# Fitting an antibody to a phage-related protein

A surface that mixes acidic and basic side chains with exposed backbone and hydrophobic patches asks a lot of a binder. Charges need complements, and polar groups stripped of water need new hydrogen bonds. That was the problem posed by this site on a phage-related protein from Xanthomonadaceae, and the binder was an antibody variable fragment.

Target sequence: MSEILLFTVEEIFKLSGRPGPVLVPGILNKPSLPSIRIGTPIFIVTPSGDRIDTQIAGVEMINYGRMPLPDSPSAPIGLPSSLSKDQIPIGSKVYLTSTGGDRAGA

Starting antibody: VH: QVQLQQSGPRLVRPSQTLSLTCAISGDSVTSRGVSWSWIRQSPSRGLEWLGRTLYQYYWIDDYAVSVKSRITVNPDTSRNQFTLQLNSVTPEDTALYYCARTGRIGGSSQETFDYWGQGTLVTVSS VL: QSALTQPASVSGSPGQSITISCTGTSSDVGGYDYFSWYQQHPDKAPKVLLYENSKRPSGVSSRFSGSKSGNTASLTISGLQAEDQADYHCSSESSTDAFVFGGGTKLTVL

In silico complex, binder last:
């Protein structure tokens, strides 16, 4: 089993018209990270060590025409409606669930 | 101490854009962990949250489903303020408009409106 | 057409306790985890009375208490005083919107 850390949660929002809570900063746009889409399996490890298996339910469109812009752009991700904000504390770590290209014994 | 001061016209004609400004003192429009909302109140509809903008490395917009097609909330970091633009207004948009800060009291899971502007009564007259 | 239903008015005498209800619809699955309450005096902006169903911000009297059972929140005001005469608004999230309000309740102190 291998794990790829996508990001550490800095904020969680309920945003209108989204299926579930939105996690920020989201997935950084880096060449070393795999392509991510709705339905991509992920797991979340809370600061207390609890594990939540889920999937990406949405990806936020960011208006990069406004200032200030970040040094490292990212895309916030939405979780399914079955999850709530209070299940995902600030500091939770979001990992890609290994489906291929993983390292043995990670 | 956080204070919100509203300004903008009180009379708008139907089909025009309603524009209001909220100036922030004692906090920053870019402060993390808070967001900047517009709420309106009318006798027929009570309080209605319209939308917000928030800065978390980038600007995120969050608009009530009922007005999403007509609303824009814009920050202005140089003036430490944010604006409401509501397009294509009708007399049903006549209301008392508030700006408010949305925050988490004591780091709570629930966001609430902890500071409010003075209110601006906007009439949409045909 | 609010997602949250409150009685339009309630009344009480000084010294009594009153309770205001706020009910979300049963068809709105996944909403209503947390309720907040706002007090609004005439010609004033609302102010937070309760958050997370029952917690009071600093400076709010312990005469204000709250609870939640299922989709229904309750605000109780004990030891009713003349200055409690105001409008009271509940708020929560719905499945579609980050913030929804009840229609408001006018409290009259007789």
């Amino acid at each position: 089993m291998s794990e790829i850390l996508l990001f550490t949660v800095e904020e969680i929002f309920k945003l209108s018209g989204r299926p579930g809570p939105v996690l920020v900063p989201g997935i950084l746009n880096k060449p070393s990270l795999p392509s991510i889409r709705i339905g991509t399996p992920i797991f979340i490890v809370t600061p207390s060590g609890d594990r939540i298996d889920t999937q990406i339910a949405g990806v936020e469109m960011i208006n990069y025409g406004r200032m200030p812009l970040p040094d490292s752009p990212s895309a916030p991700i939405g979780l399914p409606s079955s999850l709530s904000k209070d299940q995902i504390p600030i500091g939770s770590k979001v990992y890609l669930t290994s489906t291929g290209g993983d390292r043995a014994g990670a | 101490q956080v204070q919100l001061q509203q300004s903008g016209p009180r009379l708008v004609r139907p089909s025009q854009t309603l524009s209001l400004t909220c100036a922030i003192s004692g906090d920053s429009v870019t402060s993390r962990g808070v967001s900047w909302s517009w709420i309106r109140q009318s006798p027929s509809r009570g309080l209605e949250w319209l939308g917000r903008t928030l800065y978390q490395y980038y600007w995120i917009d969050d608009y009530a489903v009922s007005v999403k097609s007509r609303i824009t909330v814009n920050p202005d970091t140089s003036r430490n303020q944010f604006t409401l633009q509501l397009n294509s207004v009708t007399p049903e948009d006549t209301a008392l408009y508030y700006c408010a800060r949305t925050g988490r009291i004591g780091g709570s899971s629930q966001e609430t409106f902890d500071y409010w502007g003075q209110g601006t009564l906007v009439t949409v007259s045909s | 057409q609010s997602a949250l239903t409150q009685p339009a008015s309630v009344s009480g005498s000084p010294g009594q306790s009153i309770t205001i209800s706020c009910t979300g619809t049963s068809s709105d699955v996944g909403g209503y985890d947390y309720f907040s309450w706002y007090q609004q005096h005439p010609d004033k902006a609302p102010k937070v009375l309760l958050y997370e169903n029952s917690k009071r911000p600093s400076g709010v009297s312990s005469r204000f208490s709250g609870s939640k059972s299922g989709n229904t929140a309750s605000l109780t005001i004990s030891g009713l005083q003349a200055e409690d005469q105001a409008d009271y608004h509940c708020s929560s999230e719905s499945s579609t919107d980050a913030f929804v309000f009840g229609g408001g309740t006018k409290l009259t102190v007789l």

Antibody residues are marked HC (heavy chain) or LC (light chain), and unmarked residues belong to the target. Numbering runs sequentially along each chain. All structures and effects on binding described here were computed, and none was measured.

In the starting model, the second HC binding loop lay against Phe13, Pro25 and Ile62, while the third LC loop followed the stretch from Lys14 to Gly17. HC arginines paired with Glu10 and Glu11, and both chains reached toward the helical residues Lys85 and Asp86. A script chose the mutations, applying each step to the best design so far.

Step 1. LC A98Y put a large aromatic ring in place of an alanine that packed against Lys14 and hydrogen-bonded through its backbone to Ser16. The modelled interface deteriorated, and the alanine stayed. The variant could not be placed reliably on the target, but a lack of room for the ring is a plausible cause.

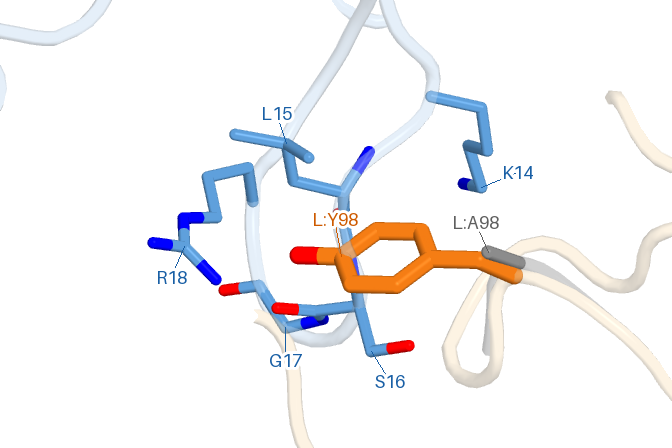
LC A98Y laid onto the earlier pose near Lys14, Ser16 and Arg18, with the old side chain gray, the new one orange and target residues blue. These views use one predicted model apiece and draw its polar contacts as dashes; only those that persist from model to model count as bonds in the text.

Step 2. LC A98N gave the same alanine, beside Lys14 and Ser16, a polar amide replacement. This was predicted to be very damaging and was dropped. Again no dependable pose emerged. Both replacements were larger than alanine, which suggests a tight space, although size alone cannot explain why asparagine cost so much.

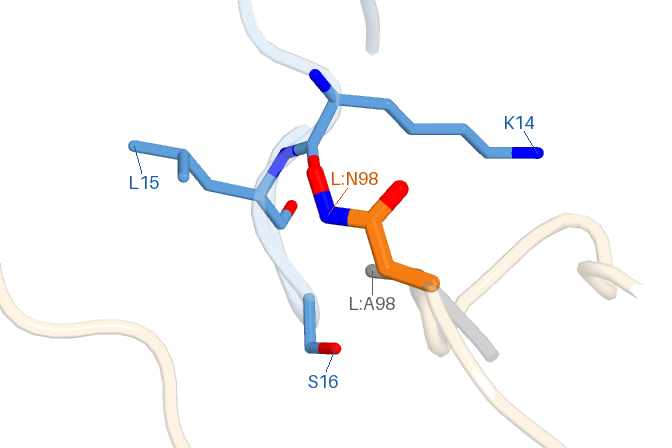
LC A98N beside Lys14, Leu15 and Ser16.

Step 3. HC S109Y changed a serine in the third HC loop whose backbone hydrogen-bonded to Lys85. The mutation was predicted to be tolerated, with no real gain, so serine remained. Tyrosine kept the bond and packed against Asp86, and HC Glu111 gained a salt bridge to Lys85. Meanwhile the second HC loop lost contacts with Met67, Pro68 and Pro70, perhaps cancelling the benefit.

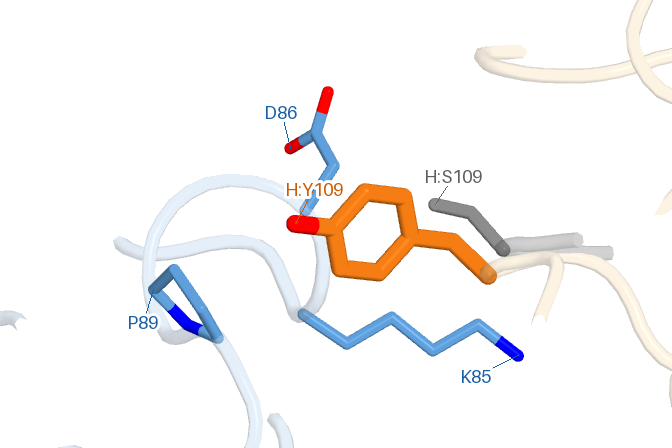
HC S109Y with Lys85, Asp86 and Pro89.

Step 4. HC R52L and LC E93D came together. The arginine, in the second HC loop, had hydrogen-bonded to the Lys14 backbone, while the glutamate, in the third LC loop, had rested against Lys14 and formed a salt bridge with Lys85. The pair was expected to hurt badly and was discarded. No trustworthy pose was available. Leucine's side chain cannot hydrogen-bond, and aspartate may fall short of Lys85, so either change could have been responsible.

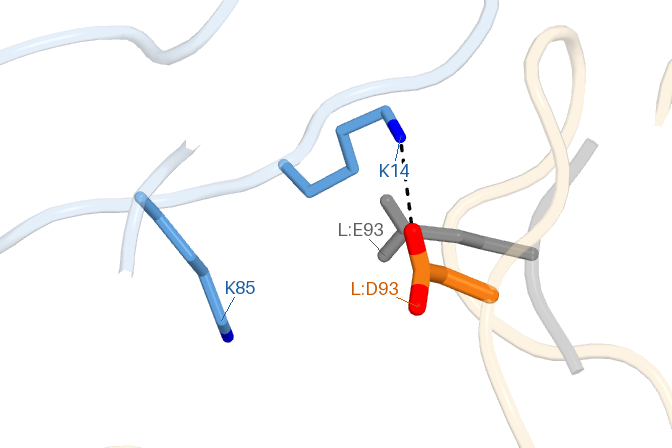
LC E93D with Lys14 and Lys85.

Step 5. LC Y34K replaced a tyrosine in the first LC loop that packed against Asp86 and hydrogen-bonded to it. The modelled interface improved, making this the best design so far. Lysine formed a salt bridge with Asp86, and HC Ser109 gained a hydrogen bond to the same residue. Pairing the acid with a positive charge apparently outweighed some lost packing at Arg66, Pro68 and Pro70.

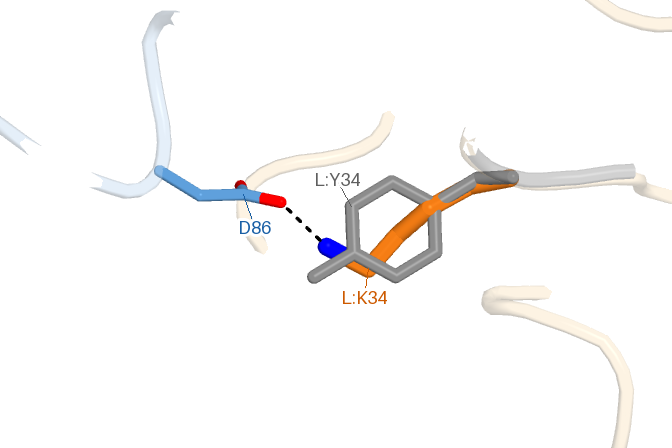
LC Y34K beside Asp86.

Step 6. HC Y58G removed a side chain from the second HC loop, where tyrosine hydrogen-bonded to the Pro25 backbone and lay against Ile62, Ser74 and Pro76. The change was predicted to be advantageous and was carried forward. Glycine only grazed the target, but HC Trp59 gained packing and a backbone-to-backbone hydrogen bond with Asn63, and HC Tyr55 settled against Met67. HC Gln56 lost its contact with Glu11. Removing the ring probably let the antibody loop fit the target loop around Asn63 more closely.

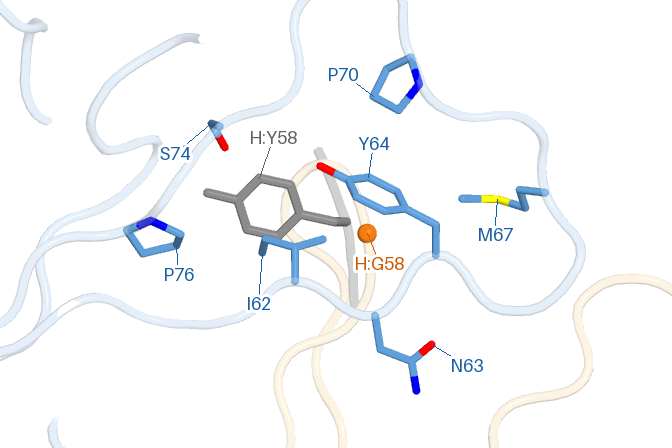
HC Y58G with Ile62, Asn63, Tyr64, Met67, Ser74 and Pro76.

Step 7. HC R32H exchanged an arginine in the first HC loop that formed a salt bridge with Glu10. The modelled interface fared about the same, and arginine was retained. Histidine made no lasting contact with the target, so the bridge seems to have been worth little, as is common for charge pairs exposed to water.

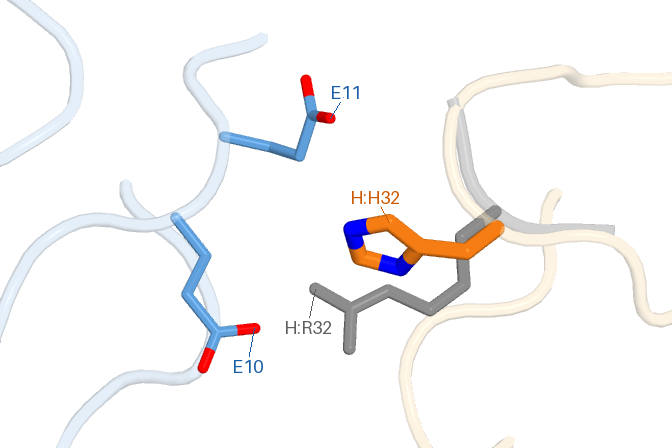
HC R32H near Glu10 and Glu11.

Step 8. LC D33S neutralized an aspartate in the first LC loop that sat near the like charge of Asp86. It was expected neither to help nor to hurt and was not adopted. Serine merely brushed Asp86. Any repulsion may already have been weak, perhaps offset by the neighbouring LC Lys34.

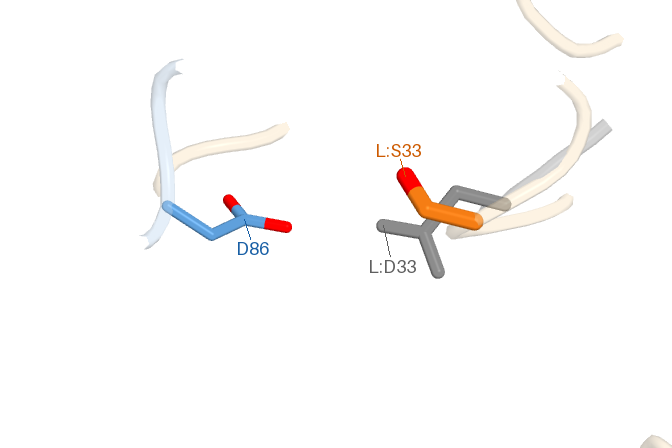
LC D33S near Asp86.

Step 9. HC G33R, in the first HC loop, was combined with LC D97L, in the third LC loop. At this stage the glycine only skimmed Glu11, and the aspartate only skimmed Lys14 and Ser16. The pair was expected to help, and both mutations joined the best design so far. Arginine found no steady partner, and leucine remained as peripheral as aspartate had been. Elsewhere, HC Gln56 regained its packing against Glu11, and HC Ser109 its backbone bond to Lys85. The mutated residues' own contacts do not explain the gain, and neither can be credited alone.

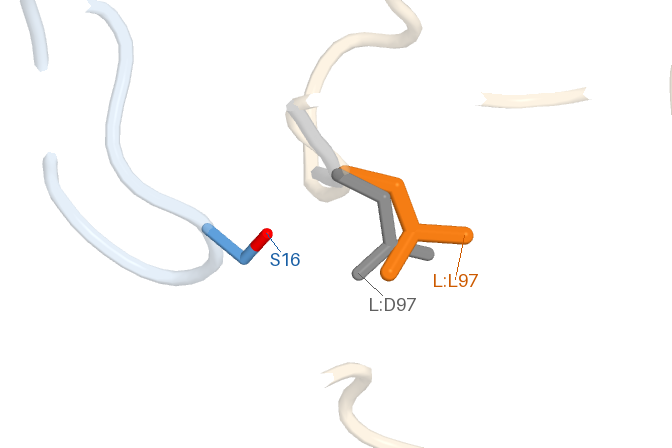
LC D97L beside Ser16.

Step 10. HC G58Y restored tyrosine where glycine lightly touched Ile62, Asn63 and Tyr64. The modelled interface deteriorated sharply, so glycine stayed. Tyrosine recovered its bond to the Pro25 backbone and packed against Pro25, Ile62, Tyr64 and Pro76. However, HC Trp59 shifted its packing from Asn63 to Met67, and HC Ile60 lost Ile62. Together with step 6, this suggests that a side chain can be rich in contacts and still spoil its neighbours' fit.

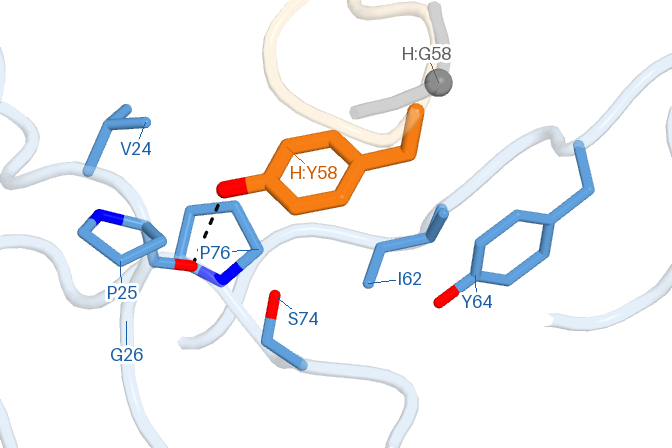
HC G58Y with Pro25, Ile62, Tyr64 and Pro76.

Step 11. HC I60N made a polar residue of the isoleucine that packed against Ile62, while LC L97W enlarged the leucine at the edge of Lys14 and Ser16. The combination was predicted to be highly damaging and was set aside. With no reliable pose, lost hydrophobic packing in the second HC loop and crowding by tryptophan both remain possible causes.

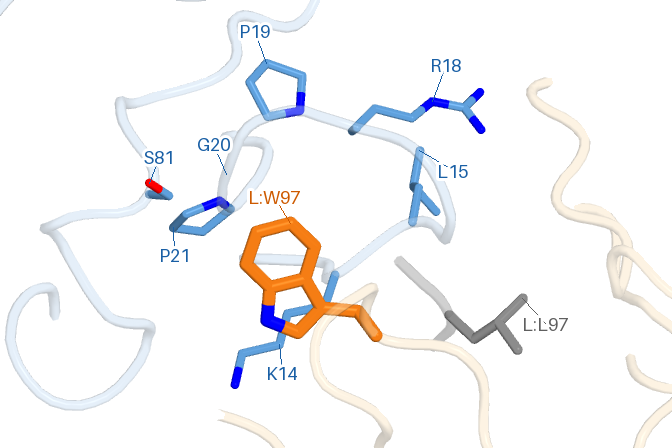
LC L97W with Lys14, Leu15, Arg18 and Pro21.

Step 12. HC R52Y and HC G58N altered both the arginine bonded to the Lys14 backbone and the glycine grazing Ile62, Asn63 and Tyr64. Together they were expected to hurt greatly, and neither was kept. The variant's placement was uncertain. Losing the arginine's bond would fit step 4, and filling the glycine's space would fit step 10, but the effects could not be separated.

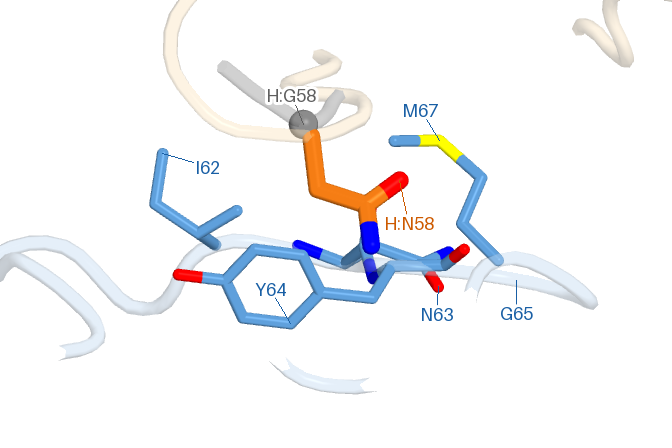
HC G58N laid onto the earlier pose near Ile62, Asn63, Tyr64 and Met67.

Step 13. HC S109T added a methyl group to the serine that now hydrogen-bonded to Asp86 and, through its backbone, to Lys85. Threonine was predicted to be tolerated without advantage, leaving serine in place. Both bonds survived, presumably because threonine offers the same backbone and a similar hydroxyl.

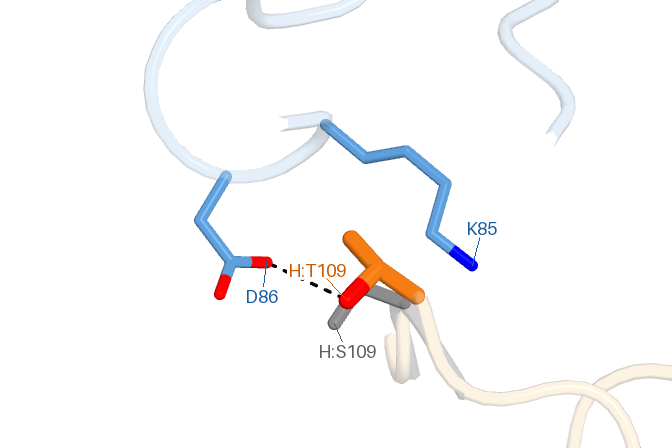
HC S109T beside Lys85 and Asp86.

Step 14. HC L54T put a shorter, more polar residue in place of the leucine in the second HC loop that rested on Phe13. The modelled interface deteriorated markedly, and leucine was kept. Threonine still touched Phe13, but HC Ile60 lost its packing against Ile62, and LC Ser94 its backbone bond to Lys14. Leucine probably covered the aromatic ring better and helped seat both chains.

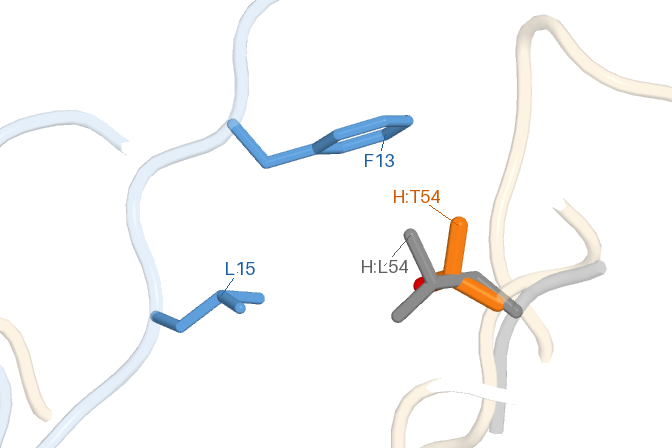
HC L54T with Phe13 and Leu15.

Step 15. LC L97E returned a negative charge to the position where leucine made glancing contact with Lys14 and Ser16. Predicted binding was essentially unchanged, and leucine stayed. Glutamate hydrogen-bonded to Ser16 without evident benefit. Since an acid did about as well as leucine, the gain in step 9 is hard to ascribe simply to removing a charge here.

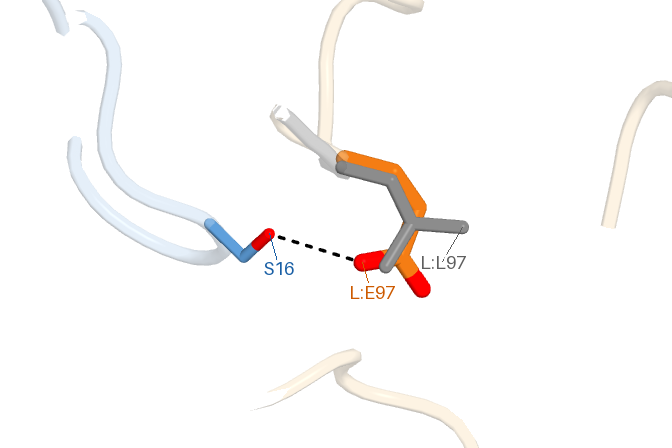
LC L97E beside Ser16.

The best design overall came from step 9 and carried HC G33R, HC Y58G, LC Y34K and LC D97L. Its interface was modelled with confidence and was predicted to be far better than the starting one.

Final antibody: VH: QVQLQQSGPRLVRPSQTLSLTCAISGDSVTSRRVSWSWIRQSPSRGLEWLGRTLYQYGWIDDYAVSVKSRITVNPDTSRNQFTLQLNSVTPEDTALYYCARTGRIGGSSQETFDYWGQGTLVTVSS VL: QSALTQPASVSGSPGQSITISCTGTSSDVGGYDKFSWYQQHPDKAPKVLLYENSKRPSGVSSRFSGSKSGNTASLTISGLQAEDQADYHCSSESSTLAFVFGGGTKLTVL

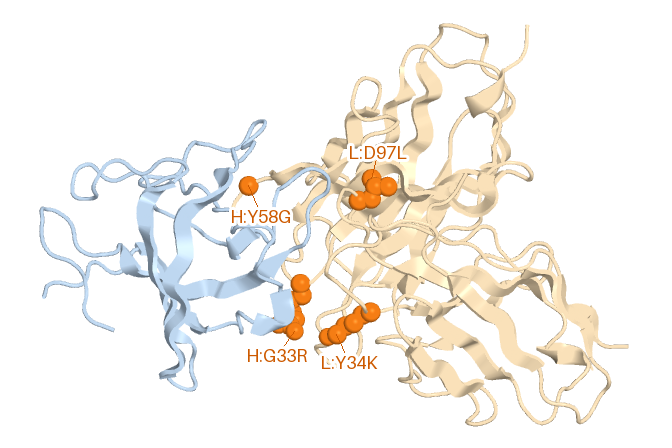
The whole final complex, with the target pale blue, the antibody pale orange and the side chains that differ from the start as orange spheres.

The predictions favored a binder that gripped the stretch from Glu10 to Arg18 with both packing and polar bonds. That meant a hydrophobic HC Leu54 on Phe13 and a small LC Ala98 beside Lys14 and Ser16. HC Arg52 bonded to the Lys14 backbone and LC Glu93 paired with Lys85, though these two, like HC Ile60 on Ile62, were only ever changed alongside another mutation. HC Arg104 and HC Asp62 supplied salt bridges to Glu11 and Arg18 that went untested.

Beyond that stretch, the models preferred a positive LC Lys34 facing Asp86, and glycine over tyrosine at HC position 58, next to the bond between HC Trp59 and Asn63. HC positions 32 and 109 and LC position 33 accepted the substitutions tried, and LC position 97 took leucine or glutamate about equally well. The predictions argued against enlarging LC Ala98, restoring a ring at HC position 58, or trading the leucine on Phe13 for a smaller polar residue.